# Substitutions in a minibinder against a bacterial N-acetyltransferase

A tyrosine on a helix is the landmark of this site on an N-acetyltransferase from the Terrabacteria group. Nonpolar residues and lysines share its helix, and loops lie nearby.

Target sequence: MEFIYENHKIYVKDNEDKVIVEATFPLYNKETVVVDHTYVDPTLRGHGVASKLMHEVCKHAEKLGYKVVATCPYSIVWFKKHKEYDHLIDQLIQAELSPECRI

Starting minibinder, 86 residues: NPALVRKRREVAGIERRVDGADIPALRRMAAQIDPHLDELLNRLDNAGSDREQREYFRVMTRYVRAWFRVAQRLARLQRAARRAAQ

Co-folded model of the target and the binder:
Amino acid sequence: MEFIYENHKIYVKDNEDKVIVEATFPLYNKETVVVDHTYVDPTLRGHGVASKLMHEVCKHAEKLGYKVVATCPYSIVWFKKHKEYDHLIDQLIQAELSPECRI
Amino acid sequence: NPALVRKRREVAGIERRVDGADIPALRRMAAQIDPHLDELLNRLDNAGSDREQREYFRVMTRYVRAWFRVAQRLARLQRAARRAAQ
């Protein structure tokens, strides 16, 4: 599986150019991105792809020098379980955001 | 989906009680929420259809919002208790 990295999006395409895995994390401000969408095609579920995608989002944001917050409910719960990335989370901004389901 | 009926009932109970809860009750609500979030995360990772994913996302969103309400009120009451002790 080959992740394609943009400044505010990570995704995977299949051999028919269909997006089958995607995370978006637009700027909240100059220093912080917000993970507002995660998607994994149903055919890929049950294989830890969503968690791998979140690890890639965190590594990419850190490489680019961003703090991270989340409104996507999956990502919020995922960060709760993945304390190794607490150093990336802006807790003050996170406390002000409401969860949003973008499906 | 019978797995979600109990989860919906339990979060509704928390939603009704959170604004009147004291510190011990808020801690119990947070503890009640945690395993539901863990199970919902696992169910989302294993959803076999987009329909199942949407159902699990809706319930998870509701639990996450309840968790934020619990956490925010707990923080407010803890700050007030510390101020009163000064």

The binder met the site with its second and third helices. Each variant below was made from the best design at that point, called the template, and compared with it. All structures and outcomes were computed rather than measured, so real binding may differ.

## 1. L41Y

The binder's Leu41, on helix 2, rested against the target's Tyr74, Val77 and Lys81. Here's what L41Y did in the prediction: it left affinity about the same, and the template was kept.

Tyrosine preserved those contacts, reached the target's Trp78 and hydrogen-bonded to Tyr74, while binder Asp45 lost its packing against that ring. Gains and losses may have cancelled.

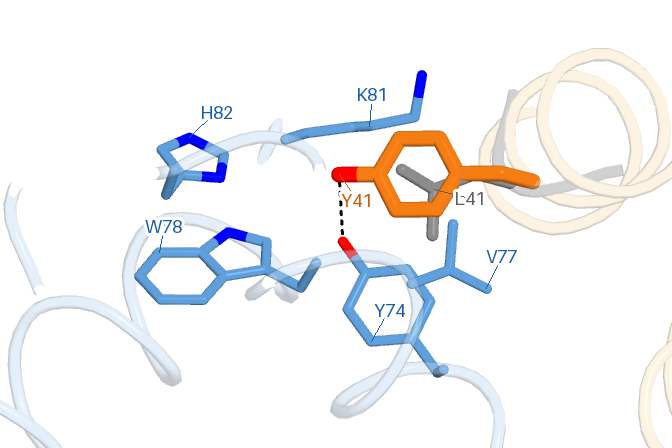
L41Y, with the old side chain in gray, the new one in orange, and target residues including Tyr74, Val77, Trp78 and Lys81 in blue. In every panel, a dashed line is a polar contact in that particular model; the text goes by what most predictions agree on, which may be fewer bonds.

## 2. Q53Y

On binder helix 3, Gln53 lay against the target's Arg45 and hydrogen-bonded to it. Q53Y was expected to leave affinity roughly intact and was not adopted.

The tyrosine only grazed the target, and binder Ser49 and Asp50 also lost their polar links to Arg45. That suggests this network contributed little, as is common where water competes for the same groups.

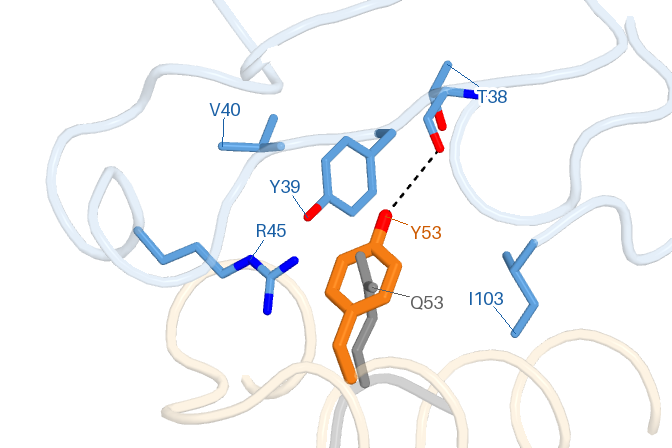
Q53Y with the target's Thr38, Tyr39, Val40, Arg45 and Ile103.

## 3. D45L

Asp45, on binder helix 2, leaned on the target's Tyr74, hydrogen-bonded to it, and made a backbone hydrogen bond with target Gly46. The D45L variant was predicted to engage the target far less strongly than the template did.

Leucine still touched Tyr74, but the hydrogen bonds vanished and binder Leu44 lost its contact with the ring. Nonpolar contact apparently could not replace an acceptor for the tyrosine hydroxyl.

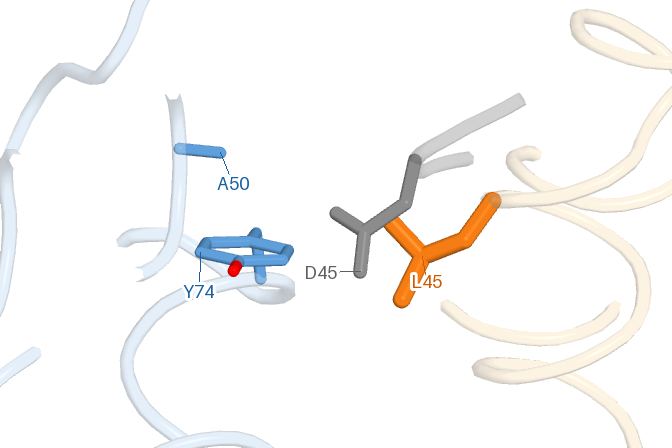
D45L with the target's Ala50 and Tyr74.

## 4. L44F and M60F

The binder's Leu44, on helix 2, touched the target's Tyr74, while Met60, on helix 3, covered target Pro73 and Val77. With phenylalanine at both positions, the binder was modelled as associating far less readily than the template.

Phe44 met target Arg45 instead of Tyr74, Phe60 added contact with Tyr74, and binder Asp45 lost its hold on that tyrosine. The new rings may have crowded it.

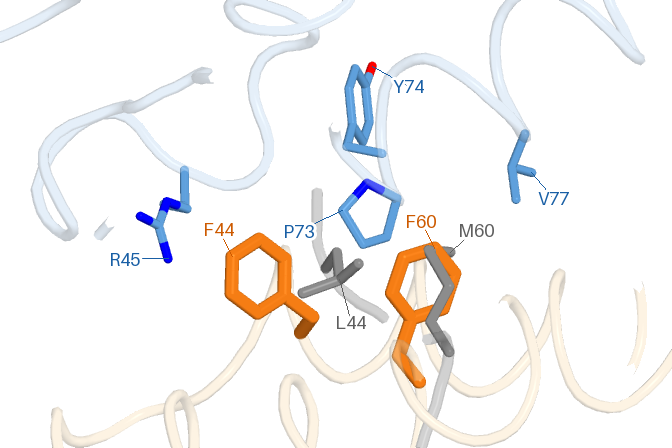
L44F and M60F with the target's Arg45, Pro73, Tyr74 and Val77.

## 5. M60F

This variant changed only binder Met60, over the target's Pro73 and Val77. The model said M60F weakened the interface.

The ring again reached target Tyr74, while binder Leu44, Ser49 and Arg54 lost contacts. Flexible methionine probably fitted this space better than a rigid ring. The penalty was smaller than for the pair, implying that L44F had added harm of its own.

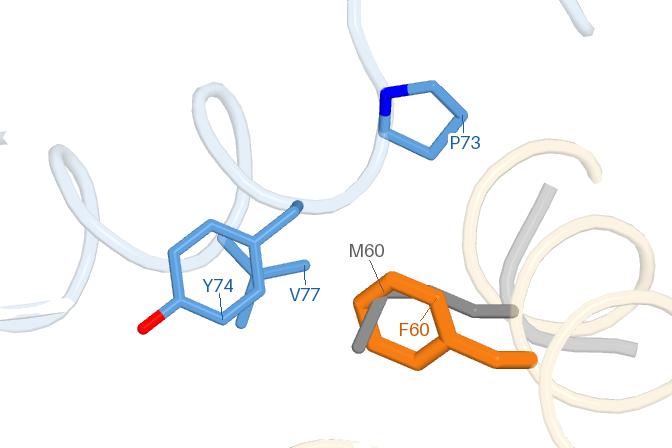
M60F with the target's Pro73, Tyr74 and Val77.

## 6. V64I

Val64, on binder helix 3, sat against the target's Ile76 and Pro99. Here's what the extra carbon of V64I did: it sharply lowered predicted affinity.

Isoleucine additionally reached target Pro73 and Val77, but binder Thr61 came away from Pro73. In a snug spot, a larger side chain may touch more while propping its neighbours off the surface.

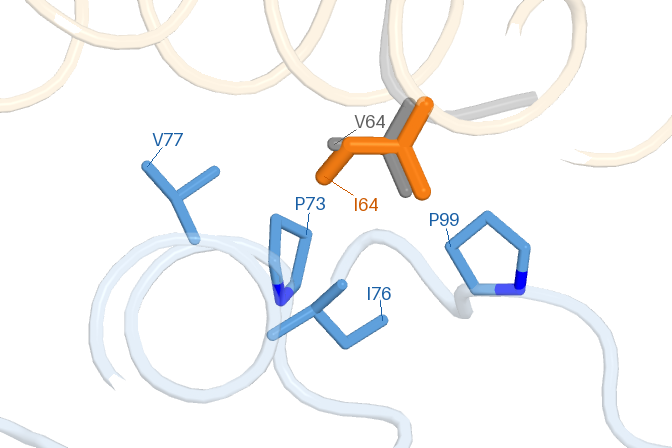
V64I with the target's Pro73, Ile76, Val77 and Pro99.

## 7. D34E and D38A

On binder helix 2, Asp34 formed a salt bridge with the target's Lys80, and Asp38 brushed target Lys81. Together, D34E and D38A were expected to leave affinity about where it was, so neither was kept.

Neither new residue held a steady contact, and several helix 3 contacts shifted. The Asp34 salt bridge looked dispensable, although one substitution could have masked the other.

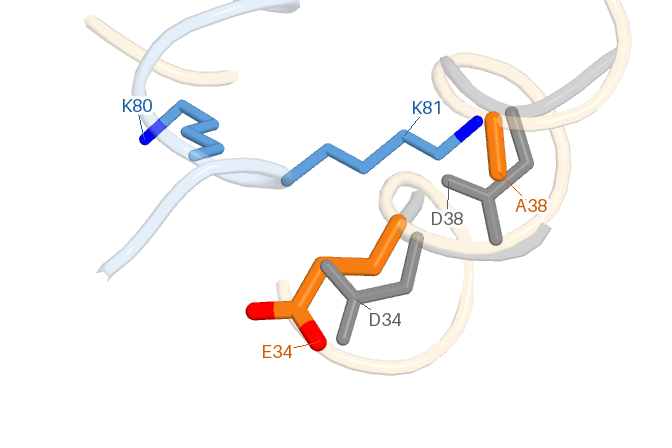
D34E and D38A with the target's Lys80 and Lys81.

## 8. L44M and V64R

The binder's Leu44 bordered target Tyr74, and its Val64 met target Ile76 and Pro99. The variant carrying L44M and V64R was predicted to engage far less strongly than the template.

It could not be placed reliably on the target, leaving no contacts to interpret. A long, charged arginine in a nonpolar spot is a plausible cause, but neither substitution was tested alone.

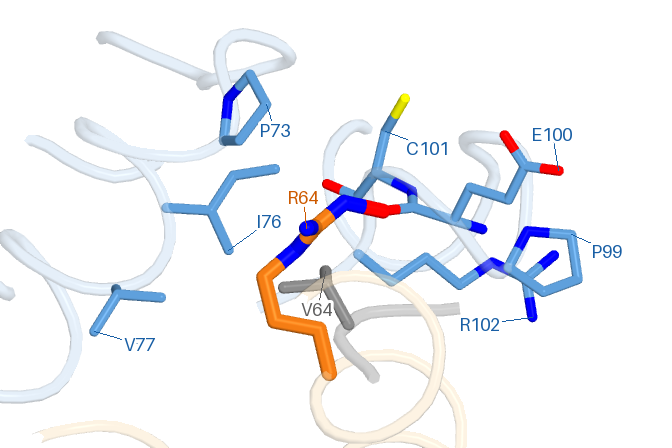
V64R with the target's Pro73, Ile76, Val77 and Pro99.

## 9. F57S

Phe57, on binder helix 3, lay across the target's Pro73, Tyr74, Cys101 and Ile103. With F57S, the binder was modelled as associating more readily, and this variant became the template.

Serine only skimmed Cys101 and Ile103, so the contacts do not explain the gain. Perhaps the bulky ring had kept the helix from settling comfortably.

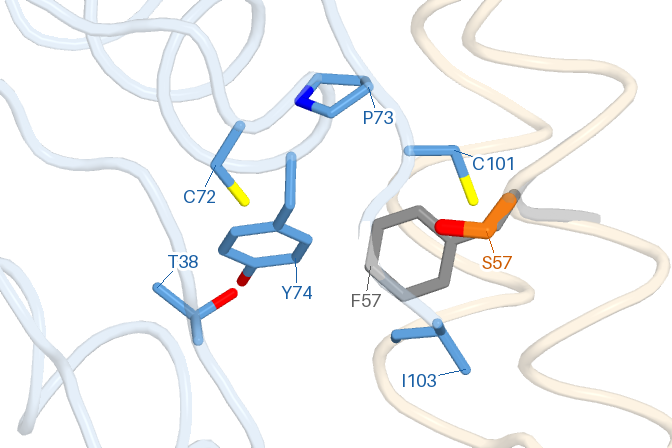
F57S with the target's Pro73, Tyr74, Cys101 and Ile103.

## 10. D38I

In the new template, binder Asp38 formed a salt bridge with the target's Lys81. The model said D38I strengthened the interface, and it was carried forward alongside F57S.

Isoleucine lay against Lys81, binder Asn42 hydrogen-bonded to that lysine, and binder Leu41 reached target Trp78. The backbone bond to target Gly46 passed from binder Asp45 to Ala47, and the binder's Asp34 salt bridge was lost. Lysine has a long hydrocarbon stem, and covering it while a neighbour met the charged tip may have been worth more than an exposed ion pair.

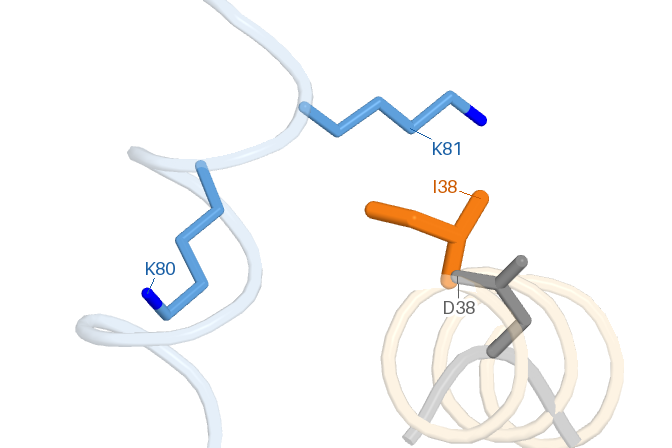
D38I with the target's Lys80 and Lys81.

## 11. R65E and F68Y

On binder helix 3, Arg65 lightly touched the target's Pro99 and Cys101, while Phe68 rested on the target loop from Leu97 to Pro99. Here's what R65E and F68Y did together: they lowered predicted affinity.

Glutamate found no steady partner, tyrosine traded Leu97 for target Ile76, and binder Val64 lost target Pro73. Either the charge reversal or the added hydroxyl could have been responsible.

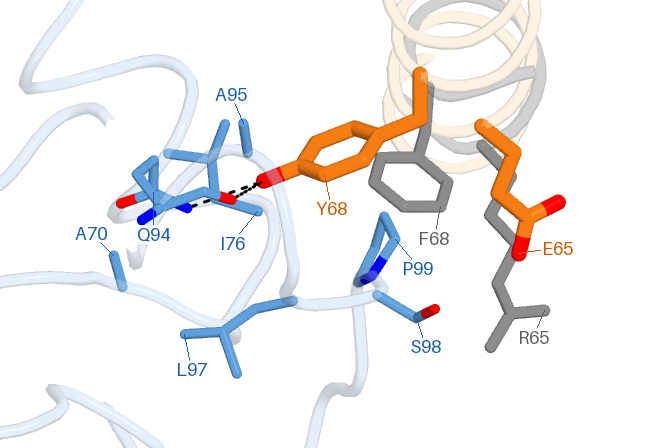
R65E and F68Y with the target's Ile76, Leu97, Ser98 and Pro99.

## 12. D45Q

Binder Asp45 still lay against the target's Tyr74 and hydrogen-bonded to it. D45Q was expected to lower affinity.

Glutamine made only glancing contacts, without that hydrogen bond, and binder Leu41, Ala47 and Asp50 lost interactions too. Taken with D45L, this suggests that the position needed aspartate's short reach or its charge, and that polarity alone was insufficient.

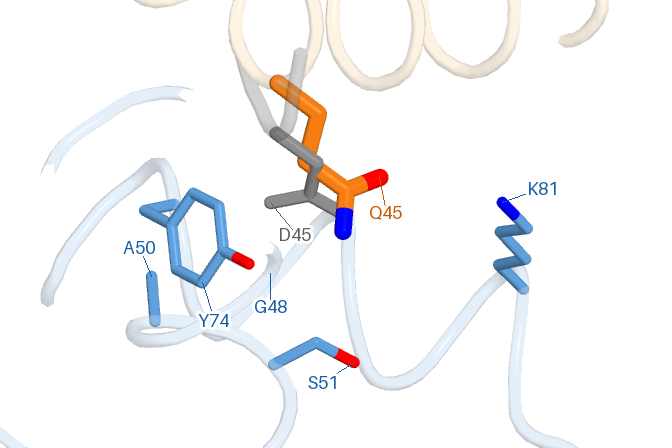
D45Q with the target's Ser51, Tyr74 and Lys81.

## 13. V64F

Binder Val64 now nestled among the target's Pro73, Ile76 and Pro99. The V64F variant was predicted to engage less strongly than the template.

Phenylalanine added target Val77, and some contacts formed elsewhere, but binder Met60 lost target Tyr74 and binder Thr61 again lost Pro73. The echo of V64I points to limited room here.

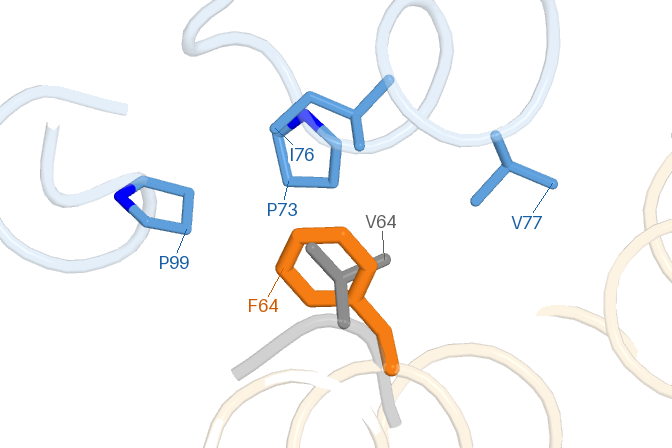
V64F with the target's Pro73, Ile76, Val77 and Pro99.

## 14. L41M

Binder Leu41 contacted the target's Tyr74, Val77, Trp78 and Lys81. With L41M, the binder was modelled as associating less readily than the template.

Methionine kept the same partners, but among other shifts, binder Ile38 and Asn42 let go of Lys81. Since the larger tyrosine had been tolerated in an earlier template, disturbance of these neighbours seems a likelier cause than size.

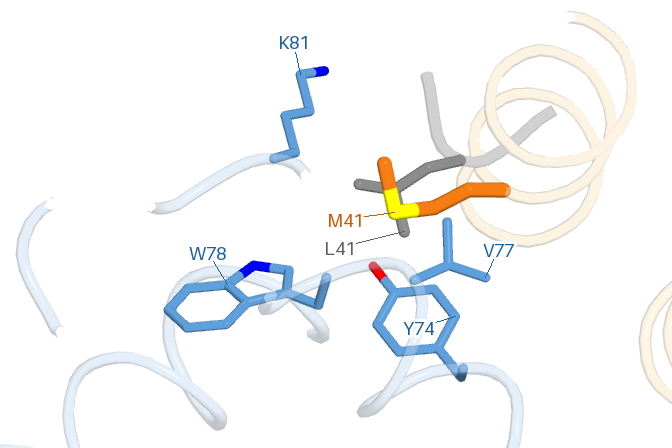
L41M with the target's Tyr74, Val77, Trp78 and Lys81.

## 15. T61V

Thr61, on binder helix 3, touched the target's Pro73. The model said T61V left the interface about as strong, and the template stood.

Valine, which has nearly the same shape, made the same contact, so threonine's hydroxyl probably mattered little.

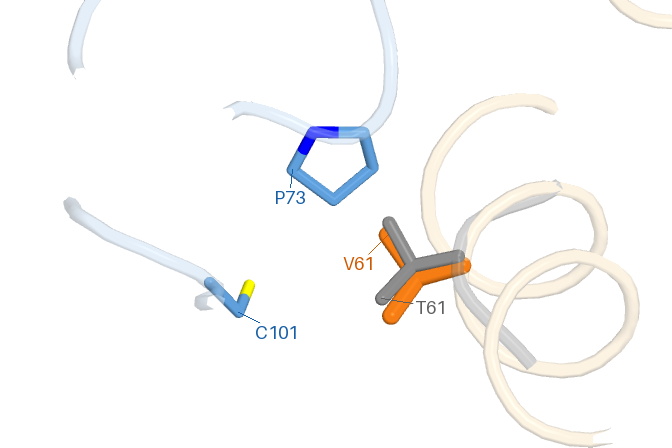
T61V with the target's Pro73 and Cys101.

## 16. R65K

Binder Arg65 only just reached the target's Pro99 and Cys101. Here's what R65K did: it kept predicted affinity essentially unchanged, so arginine stayed.

Lysine retained the positive charge and the same faint contacts, as would fit a position at the edge of the interface.

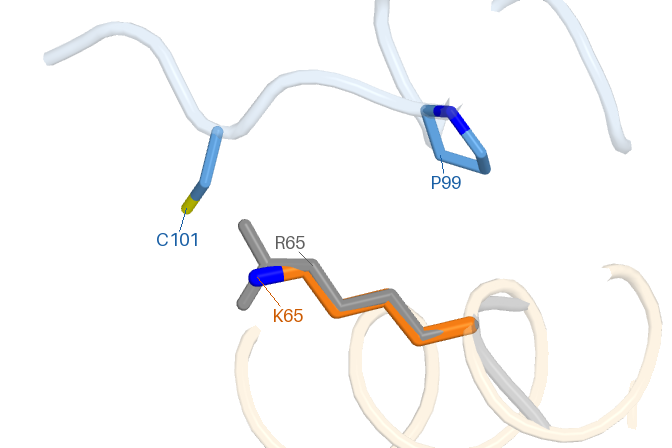
R65K with the target's Pro99 and Cys101.

## 17. L41F and W67R

Binder Leu41 sat among the target's Tyr74, Val77, Trp78 and Lys81, while Trp67, on binder helix 3, leaned on target Lys80. Together, L41F and W67R were expected to lower affinity greatly.

No trustworthy bound arrangement emerged. Arginine may have been repelled by Lys80, and the earlier tolerance of tyrosine at binder position 41 argues against ring size alone, but the two effects were not separated.

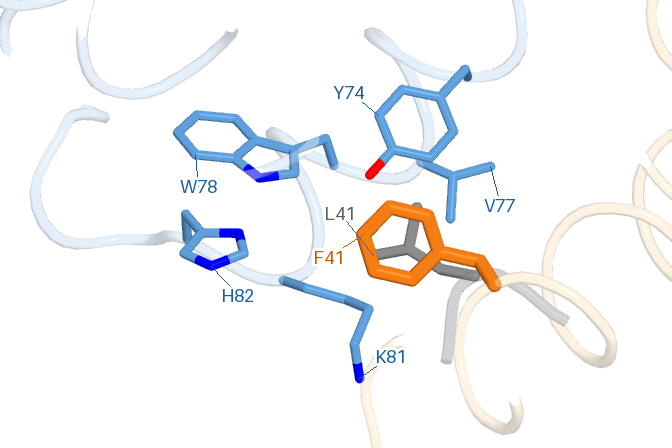
L41F with the target's Tyr74, Val77, Trp78 and Lys81.

## 18. T61R

Binder Thr61 still rested on the target's Pro73. The T61R variant was predicted to engage about as strongly as the template and was not retained.

Arginine kept that contact, presumably through its hydrocarbon stem, and binder Trp67 reached target Ile76. Quite different side chains seemed able to serve here.

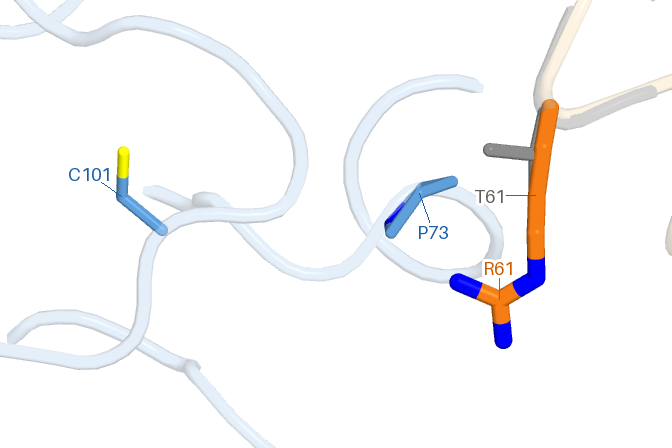
T61R with the target's Pro73 and Cys101.

## 19. L44V and W67D

In this template, binder Leu44 merely grazed the target's Tyr74, and binder Trp67 lay against target Lys80. With L44V and W67D, the binder was modelled as associating more readily, and both were kept.

Valine settled against Tyr74 and aspartate formed a salt bridge with Lys80, although binder Ala47 lost its backbone bond to target Gly46. Closer packing, complementary charge or both could explain the gain.

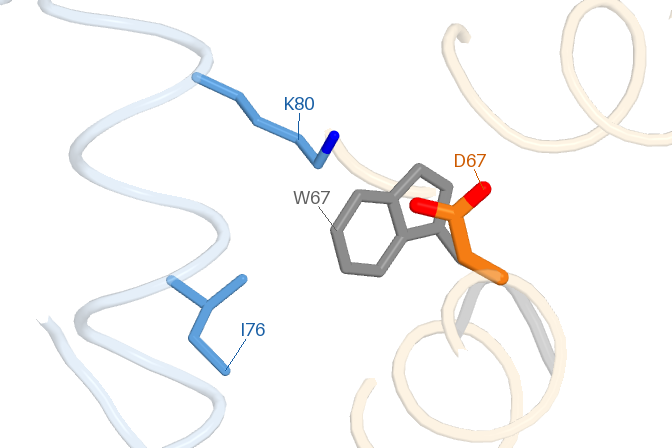
W67D with the target's Ile76 and Lys80.

## The resulting design

The best design overall was variant 19, which combined D38I, L44V, F57S and W67D. It was predicted to bind far better than the starting design, with a confidently modelled interface.

Final sequence: NPALVRKRREVAGIERRVDGADIPALRRMAAQIDPHLIELLNRVDNAGSDREQREYSRVMTRYVRADFRVAQRLARLQRAARRAAQ

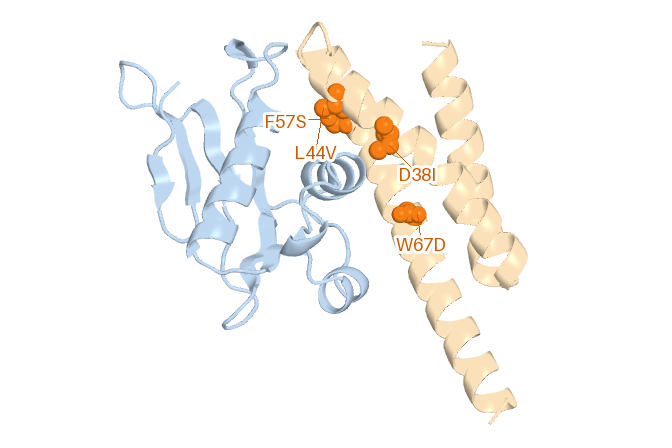
The whole final complex, with the target in pale blue, the binder in pale orange, and side chains that differ from the start as orange spheres.

## What this target wants from a binder

Around the target's Tyr74 and the nonpolar face of its helix, the predictions favored a close fit with modest side chains. On the binder, that meant Asp45 to hydrogen-bond to the tyrosine, Leu41 and Met60 to flank it, and a small Val64 among target Pro73, Ile76 and Pro99. Binder Phe68 covered the target's Glu96 to Pro99, though it was never varied alone.

At the target's Lys81, the predictions favored a nonpolar binder Ile38, supported by a hydrogen bond from Asn42. Binder Asp67, opposite target Lys80, and Val44, beside the tyrosine, were favored as a pair. Binder positions 53 and 61 were permissive, and position 65 accepted either arginine or lysine.

The predictions disfavored replacing binder Asp45, enlarging Val64, or putting methionine at 41 or phenylalanine at 60, and they preferred serine to phenylalanine at 57. Phenylalanine at 44 and a positive charge at 67 also looked worth avoiding, though that evidence came only from paired substitutions.